Mutating a minibinder against a DUF551 domain-containing protein

The binder covers a surface of short strands and loops on its target, a DUF551 domain-containing protein. Aromatic and aliphatic side chains make up one part of this surface, and beside them lie loops rich in aspartate and glutamate.

The target sequence is: MKAYERIPEWNKLIFRELTPEEKEDYATYGWSCMVENLPEYGEEVLVTDGVSVWLDSFDVDECIYLSGTDSEIDGVIAWLPLPAPYKGE

The starting design, a helical minibinder of 90 residues, is: SSLNEAQKEFIDKIRSLESPQEVIDFLRSLDDKRLRHMMKRAKKVAGAESVDEFIDYIFDGFGIGPKFSDAEKALVKEESRDFLEKVMSR

In silico complex, binder last:
Amino acid sequence: MKAYERIPEWNKLIFRELTPEEKEDYATYGWSCMVENLPEYGEEVLVTDGVSVWLDSFDVDECIYLSGTDSEIDGVIAWLPLPAPYKGE
Amino acid sequence: SSLNEAQKEFIDKIRSLESPQEVIDFLRSLDDKRLRHMMKRAKKVAGAESVDEFIDYIFDGFGIGPKFSDAEKALVKEESRDFLEKVMSR
């Protein structure tokens, strides 16, 4: 059994186009899609762009961005919750 | 309870501002990290290089500019410049 077969599946981010109503009501400069299936606000999670994996969290202003890297979420495609701490004996 | 709802609430909050003092108070309520991210985005999408141009991005980018006179926009810039320049220079 390979190590990655013991790890839960990634939670994929879903990118959808804004509806015409959303474009009228909420779009700002450059905002063209909605990001769905996000973790809870401020939750530390593992994120991936398909190449690297790192610890970060999602934050929000007029757009959704990565708090740890202080950048937009361009390229991030999935996240995975952190496991509970191991409580050794 | 989703981040999408928080994003919409943030945009709605900005769109609800109706006076220069409300805009100033809103900007002062934001932490430095959030302000710097908004400034970075204003530069990326609107070419805003200064605090004054960032404030123009707030008025124009969120569609609230028509609710304010030129004098009112100038007041927001005058009252916010020093505080926002400190954030931007970090």

The binder's first helix runs over target Tyr26, Trp31, Tyr41 and Ile64, while its third helix brings mostly basic side chains to the acidic stretch from target Asp59 to Glu72. All structures and outcomes described here are computed, and none has been measured. Each round mutates the best design so far and is compared with it.

Round 1 changes binder glutamine 7 to isoleucine, and the result is a poorer predicted binder. Gln7, in the first helix, rests against target Trp31, Val60, Glu62, Cys63 and Ile64 and makes a hydrogen bond to the Glu62 backbone. The variant cannot be placed on the target with confidence. An isoleucine side chain cannot make that bond, and its branching close to the backbone may fit this enclosed spot badly. The mutation is dropped.

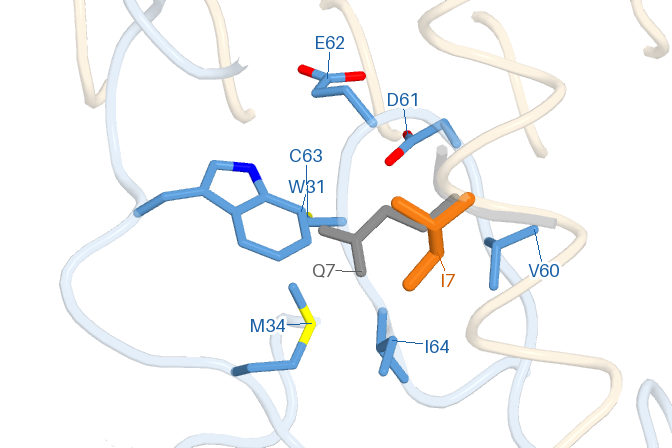
Glutamine 7 to isoleucine near target Trp31, Glu62 and Ile64, with the old side chain in gray, the new one in orange and target residues in blue. The close-ups each come from a single predicted structure, whose polar contacts are dashed; some don't hold up in repeat predictions, and the text doesn't count them.

In round 2, binder phenylalanine 10 to asparagine leaves predicted affinity about the same. Phe10, also in the first helix, lies against target Asp61. Asn10 keeps that contact and adds a hydrogen bond to the Asp61 backbone. Nearby, binder Lys33 takes over the salt bridge to target Asp59 from binder Arg34, which pairs with target Glu62 and loses its bond to the Val60 backbone. The gains and losses may simply cancel, and Phe10 stays.

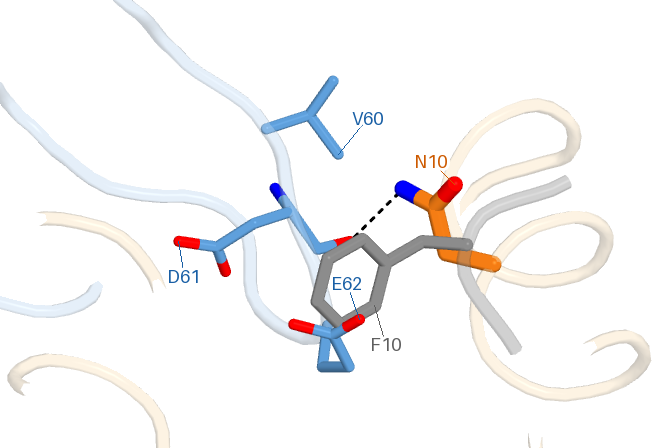
Phenylalanine 10 to asparagine, beside target Val60, Asp61 and Glu62.

Round 3 combines glutamine 7 to phenylalanine with aspartate 12 to tyrosine, and this design is predicted to bind worse. Binder Asp12 only grazes target Tyr26, whereas Gln7 is closely surrounded by the target. No reliable pose emerges for the variant. A rigid ring at position 7 could crowd target Trp31 and Glu62, although the effects of the two mutations cannot be separated. Neither is kept.

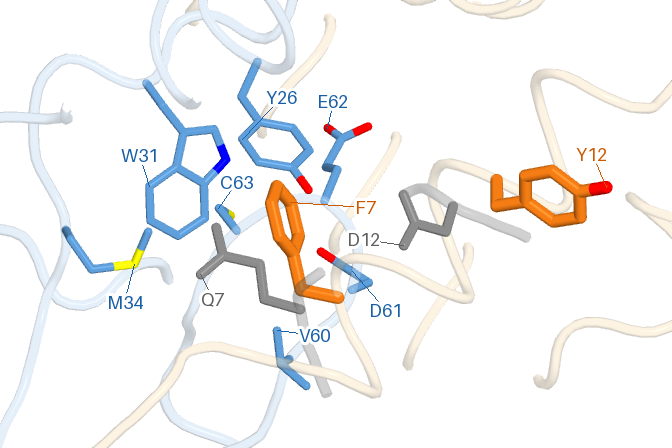
Glutamine 7 to phenylalanine and aspartate 12 to tyrosine, with target Tyr26, Trp31 and Glu62.

With phenylalanine 10 to valine and arginine 41 to methionine in round 4, predicted affinity is lower. Binder Arg41 reaches from the third helix to form salt bridges with target Glu62 and Glu72 and a hydrogen bond to the Tyr29 backbone. The variant's position is uncertain, but neutral methionine can supply none of these bonds. Valine may add to the cost, since it offers target Asp61 less surface than phenylalanine does. Both mutations are discarded.

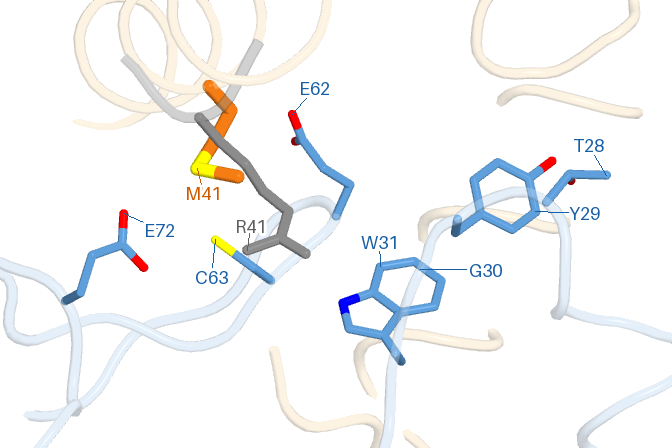
Arginine 41 to methionine, among target Tyr29, Glu62, Cys63 and Glu72.

Round 5 mutates binder isoleucine 11 to leucine and yields a poorer predicted binder. Ile11 sits in the first helix against target Tyr26, Trp31 and Glu62. Leucine is just as large and similarly hydrophobic, so the different branching may matter, but there is no dependable pose and the contacts do not explain the result. Ile11 is retained.

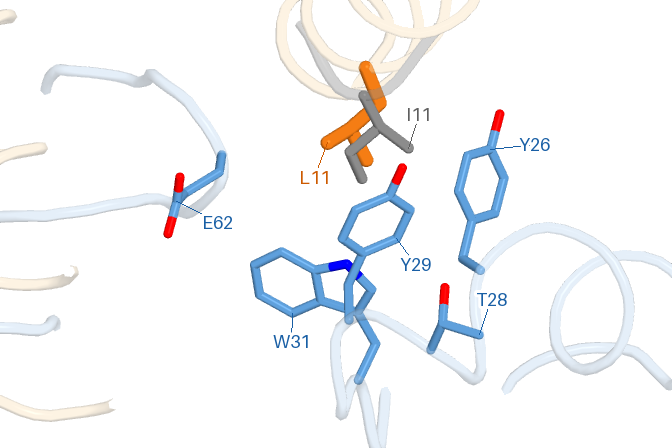
Isoleucine 11 to leucine, next to target Tyr26, Trp31 and Glu62.

Round 6 pairs histidine 37 to arginine with arginine 41 to tryptophan, and the variant is predicted to bind worse. Binder His37, a helical turn from Arg41, hydrogen-bonds to target Asp61 and leans on Tyr65. The new side chains cannot be located reliably. Tryptophan gives up the salt bridges to target Glu62 and Glu72, and an arginine one turn away apparently does not make up for them, though either mutation could be responsible. The starting design remains the best so far.

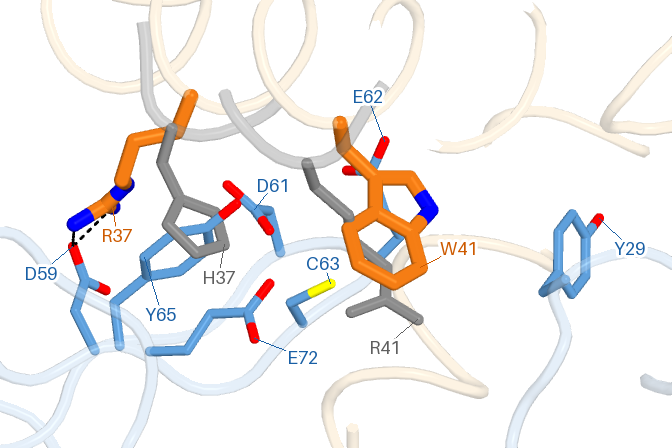
Histidine 37 to arginine and arginine 41 to tryptophan, with target Asp61, Glu62, Tyr65 and Glu72.

Round 7 brings serine 1 to proline, asparagine 4 to glutamine and glutamine 7 to alanine, which together give a better predicted binder. Binder position 1 has no lasting contact before or after. Asn4 hydrogen-bonds to the backbone of target Val35, and the longer Gln4 keeps that bond, adds one to the Cys33 backbone and lies against Trp31 and Met34. Ala7 touches only target Trp31, giving up the other contacts of Gln7.

The binder also shifts on the target. Its Lys8 now meets target Tyr29 and Trp31, and its Asp12 hydrogen-bonds to Tyr29. Binder Ile11 leaves target Tyr26 and Trp31, and binder Arg15 loses its bond to the backbone of target Asp25. A small residue at 7 and a longer reach at 4 may let the first helix settle around Trp31, but no single mutation can be credited. All three are carried forward.

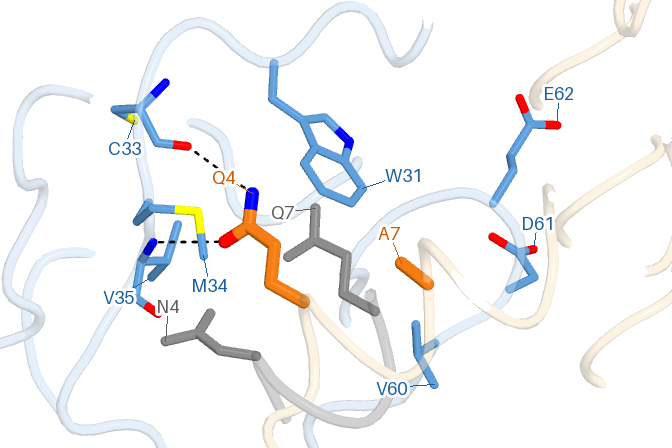
Asparagine 4 to glutamine and glutamine 7 to alanine, with target Trp31, Cys33, Met34 and Val35.

In round 8, the mutations are arginine 34 to alanine, lysine 40 to glutamate and phenylalanine 62 to glycine, and predicted affinity is lower than for the round 7 design. Binder Arg34 forms a salt bridge with target Asp59 and hydrogen bonds to Tyr41 and the Val60 backbone, while Ala34 merely brushes Asp61 and Tyr65. Binder Lys40 touches target Asp70, but the glutamate replacing it finds no steady partner. In the fourth helix, Gly62 trades the contact of Phe62 with target Glu62 for a backbone hydrogen bond to Tyr29.

The bonds from binder Gln4 to target Cys33 and from binder Asp12 to target Tyr29 also disappear. Removing positive charge opposite an acidic surface is a plausible part of the cost, and the set is rejected.

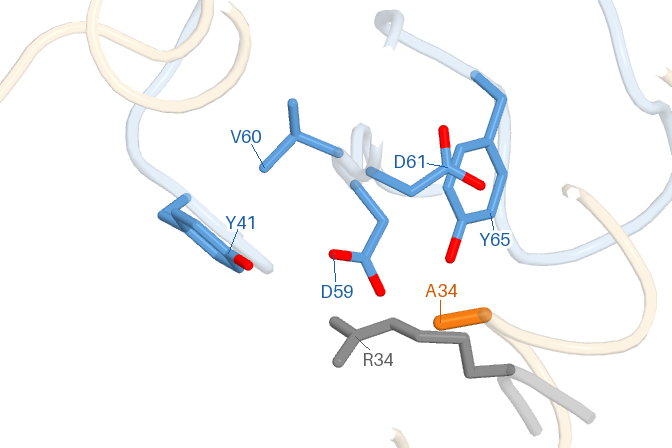
Arginine 34 to alanine, facing target Tyr41, Asp59, Val60 and Asp61.

Round 9 changes leucine 3 to glutamine and aspartate 12 to asparagine, producing a far poorer predicted binder. Binder Leu3 nestles in a hydrophobic patch formed by target Leu38, Tyr41, Val60 and Ile64, and Asp12 bonds to target Tyr29. The variant has no trustworthy placement. Burying a polar amide in that patch is probably costly, and neutral asparagine may be a weaker partner for a tyrosine hydroxyl than aspartate is. Neither mutation is adopted.

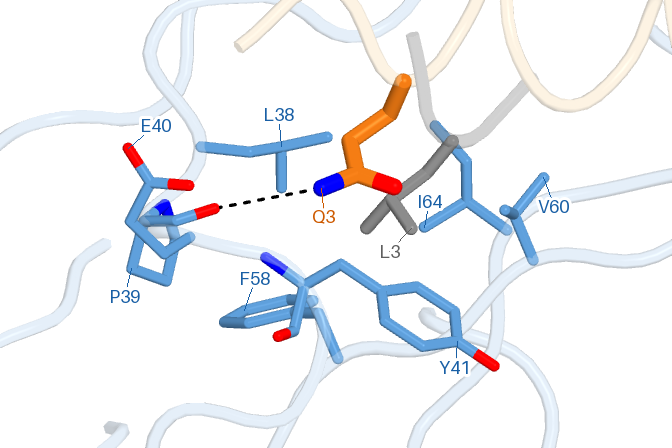
Leucine 3 to glutamine, among target Leu38, Tyr41, Val60 and Ile64.

The round 10 design carries lysine 8 to glutamate, phenylalanine 10 to isoleucine and lysine 40 to glutamate, and it is predicted to bind far worse. Binder Lys8 lies along target Tyr26, Tyr29 and Trp31, aromatic rings that suit its long chain and positive charge. Glu8 contacts only Tyr26, with a hydrogen bond. Ile10 still touches target Asp61, and binder Glu40 scarcely reaches target Tyr65.

The pose moves, taking binder Leu3 away from target Leu38, Tyr41 and Val60 and toward Trp31, Met34 and Cys63. Two charge reversals against an acidic target could drive this displacement, although the isoleucine may contribute. The round 7 design stays in place.

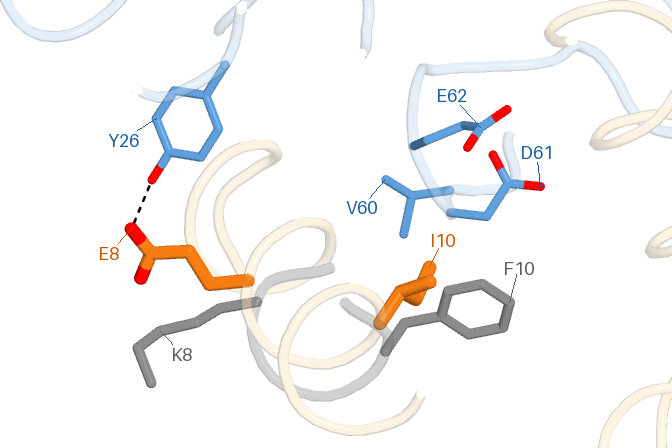
Lysine 8 to glutamate and phenylalanine 10 to isoleucine near target Tyr26 and Asp61, with the old binder laid onto the new pose.

Round 11 tries histidine 37 to arginine alone, and predicted affinity is much lower. The mutation removes the binder ring that bonds to target Asp61 and rests on Tyr65, and no convincing pose is found. Arginine might seem a natural partner for an acidic loop, so the result suggests that shape and hydrogen-bond geometry matter more here than charge. His37 is kept.

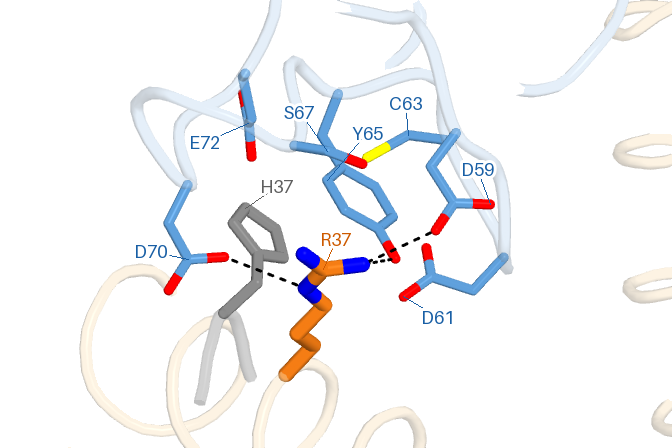
Histidine 37 to arginine, with target Asp59, Asp61, Tyr65 and Glu72.

Histidine 37 to tyrosine, in round 12, makes a much poorer predicted binder. The contacts of the new residue are unknown because the complex is too uncertain. Tyrosine keeps a flat ring, but its polar group sits farther out, where it may be unable to meet target Asp61 while the ring stays against Tyr65. The mutation is set aside.

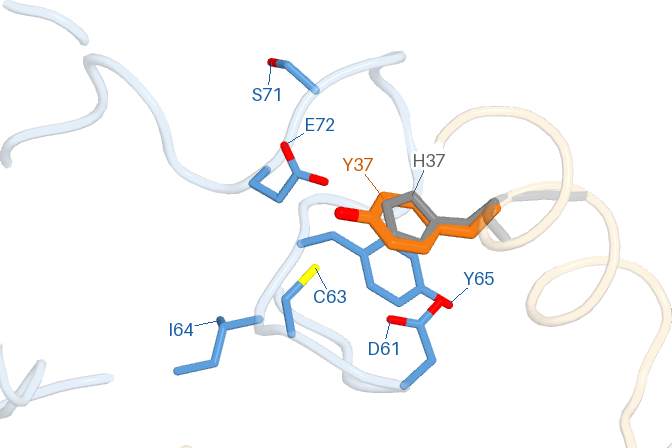
Histidine 37 to tyrosine near target Asp61, Tyr65 and Glu72, with the variant laid onto the earlier design's pose.

Round 13 introduces aspartate 12 to leucine and lysine 44 to phenylalanine, and the design is predicted to bind far worse. Binder Asp12 hydrogen-bonds to target Tyr29, while Lys44 has no steady contact in the best design so far. The variant cannot be positioned with any assurance. Leucine's inability to make the Tyr29 bond is one likely cause, and losing the lysine may also weaken long-range attraction to the target. Both original residues stay.

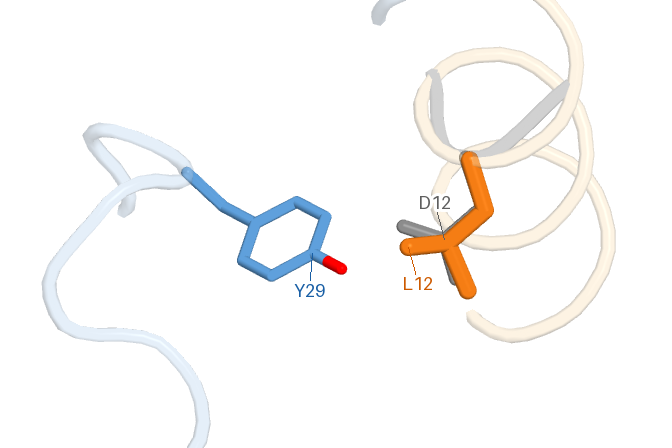
Aspartate 12 to leucine beside target Tyr29, with the variant laid onto the earlier design's pose.

In round 14, binder histidine 37 to valine leaves predicted affinity far lower, and it is not kept. There is again no reliable pose. Valine cannot hydrogen-bond to target Asp61 through its side chain and may be too short to reach Tyr65. Taken with the arginine and tyrosine variants, this points to a site that needs histidine's combination of a compact ring and polar atoms.

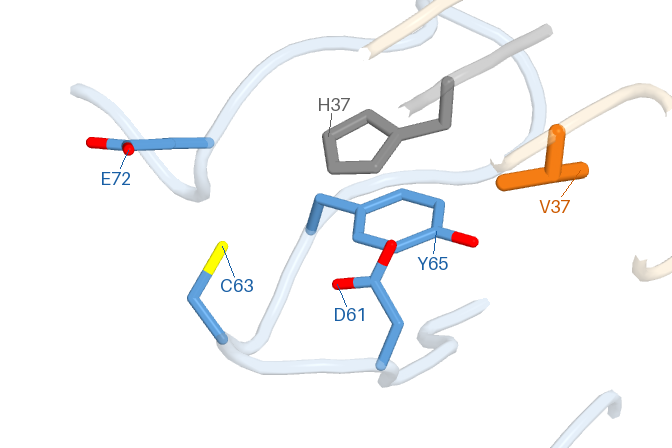
Histidine 37 to valine, with target Asp61, Cys63, Tyr65 and Glu72.

Round 15 mutates binder leucine 3 to phenylalanine, and the design is predicted to bind better. Phe3 keeps the contacts with target Leu38, Tyr41 and Ile64 and reaches Phe58 and Asp59 in place of Val60. The broader ring probably covers the hydrophobic patch more fully, enough to outweigh the loss of the hydrogen bond between binder Arg34 and target Tyr41. This becomes the best design so far.

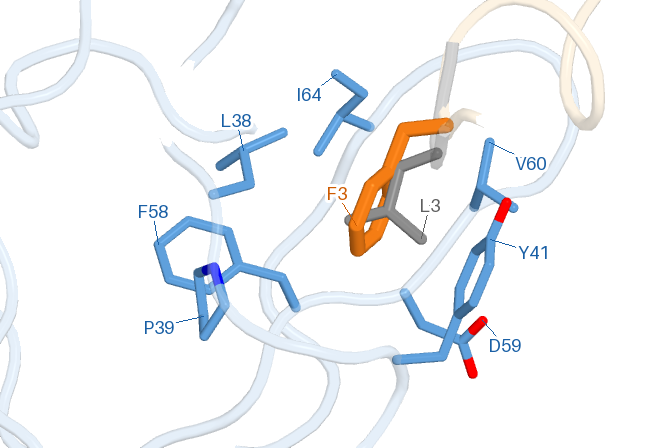
Leucine 3 to phenylalanine, among target Leu38, Tyr41, Phe58 and Ile64.

Round 16 combines serine 2 to asparagine with tyrosine 57 to asparagine, and predicted affinity is higher. Binder position 2 hydrogen-bonds through its backbone to target Tyr41 both before and after. In the fourth helix, Asn57 loses the bond that Tyr57 makes to target Glu62, so the mutated residues' own contacts do not explain the gain. Binder Pro1, however, now settles against target Pro39, Glu40 and Tyr41, which may be an indirect benefit of either mutation. Both are kept.

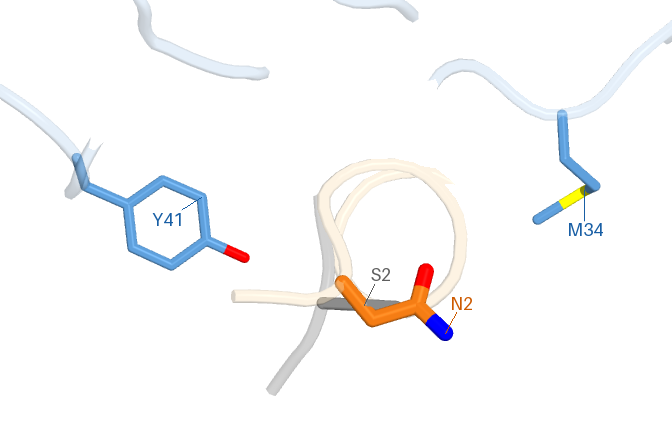
Serine 2 to asparagine, with target Met34 and Tyr41.

The round 16 design is the best overall, with a confidently modelled interface, and it is predicted to bind far better than the start. It differs from the start in carrying Pro1, Asn2, Phe3, Gln4, Ala7 and Asn57.

Its sequence is: PNFQEAAKEFIDKIRSLESPQEVIDFLRSLDDKRLRHMMKRAKKVAGAESVDEFIDNIFDGFGIGPKFSDAEKALVKEESRDFLEKVMSR

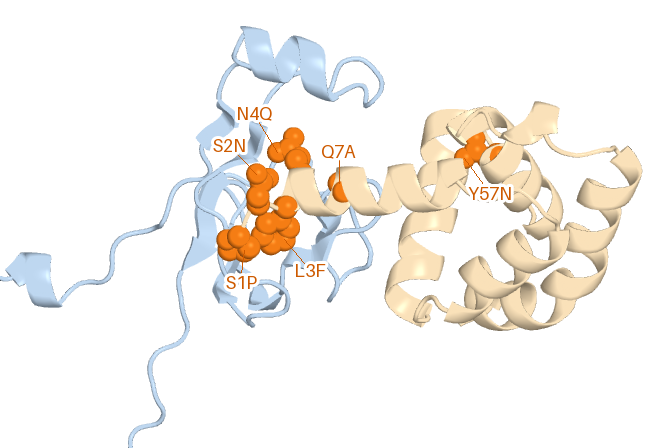
The whole final complex, with the target in pale blue, the binder in pale orange and the side chains that differ from the start as orange spheres.

Along the binder's first helix, the predictions favor a large hydrophobic residue at position 3, with phenylalanine ahead of leucine, to cover target Leu38, Tyr41, Phe58 and Ile64. They favor glutamine at 4, bonding to the target backbone at Cys33 and Val35, as part of a set with alanine at 7 and proline at 1. Binder Lys8, Ile11 and Asp12 complete the fit around target Tyr29, while position 10 accepts asparagine as well as phenylalanine in the starting design.

Along the third helix, the predictions favor arginines at 34 and 41, facing target Asp59, Glu62 and Glu72, and specifically histidine at 37, against target Asp61 and Tyr65. They argue against replacing that histidine, and against isoleucine at 7 or leucine at 11. On the less direct evidence of combined mutations, they also disfavor a polar residue at 3, a bulky ring at 7, the loss of aspartate at 12, and neutral or acidic replacements for the basic side chains that face this target.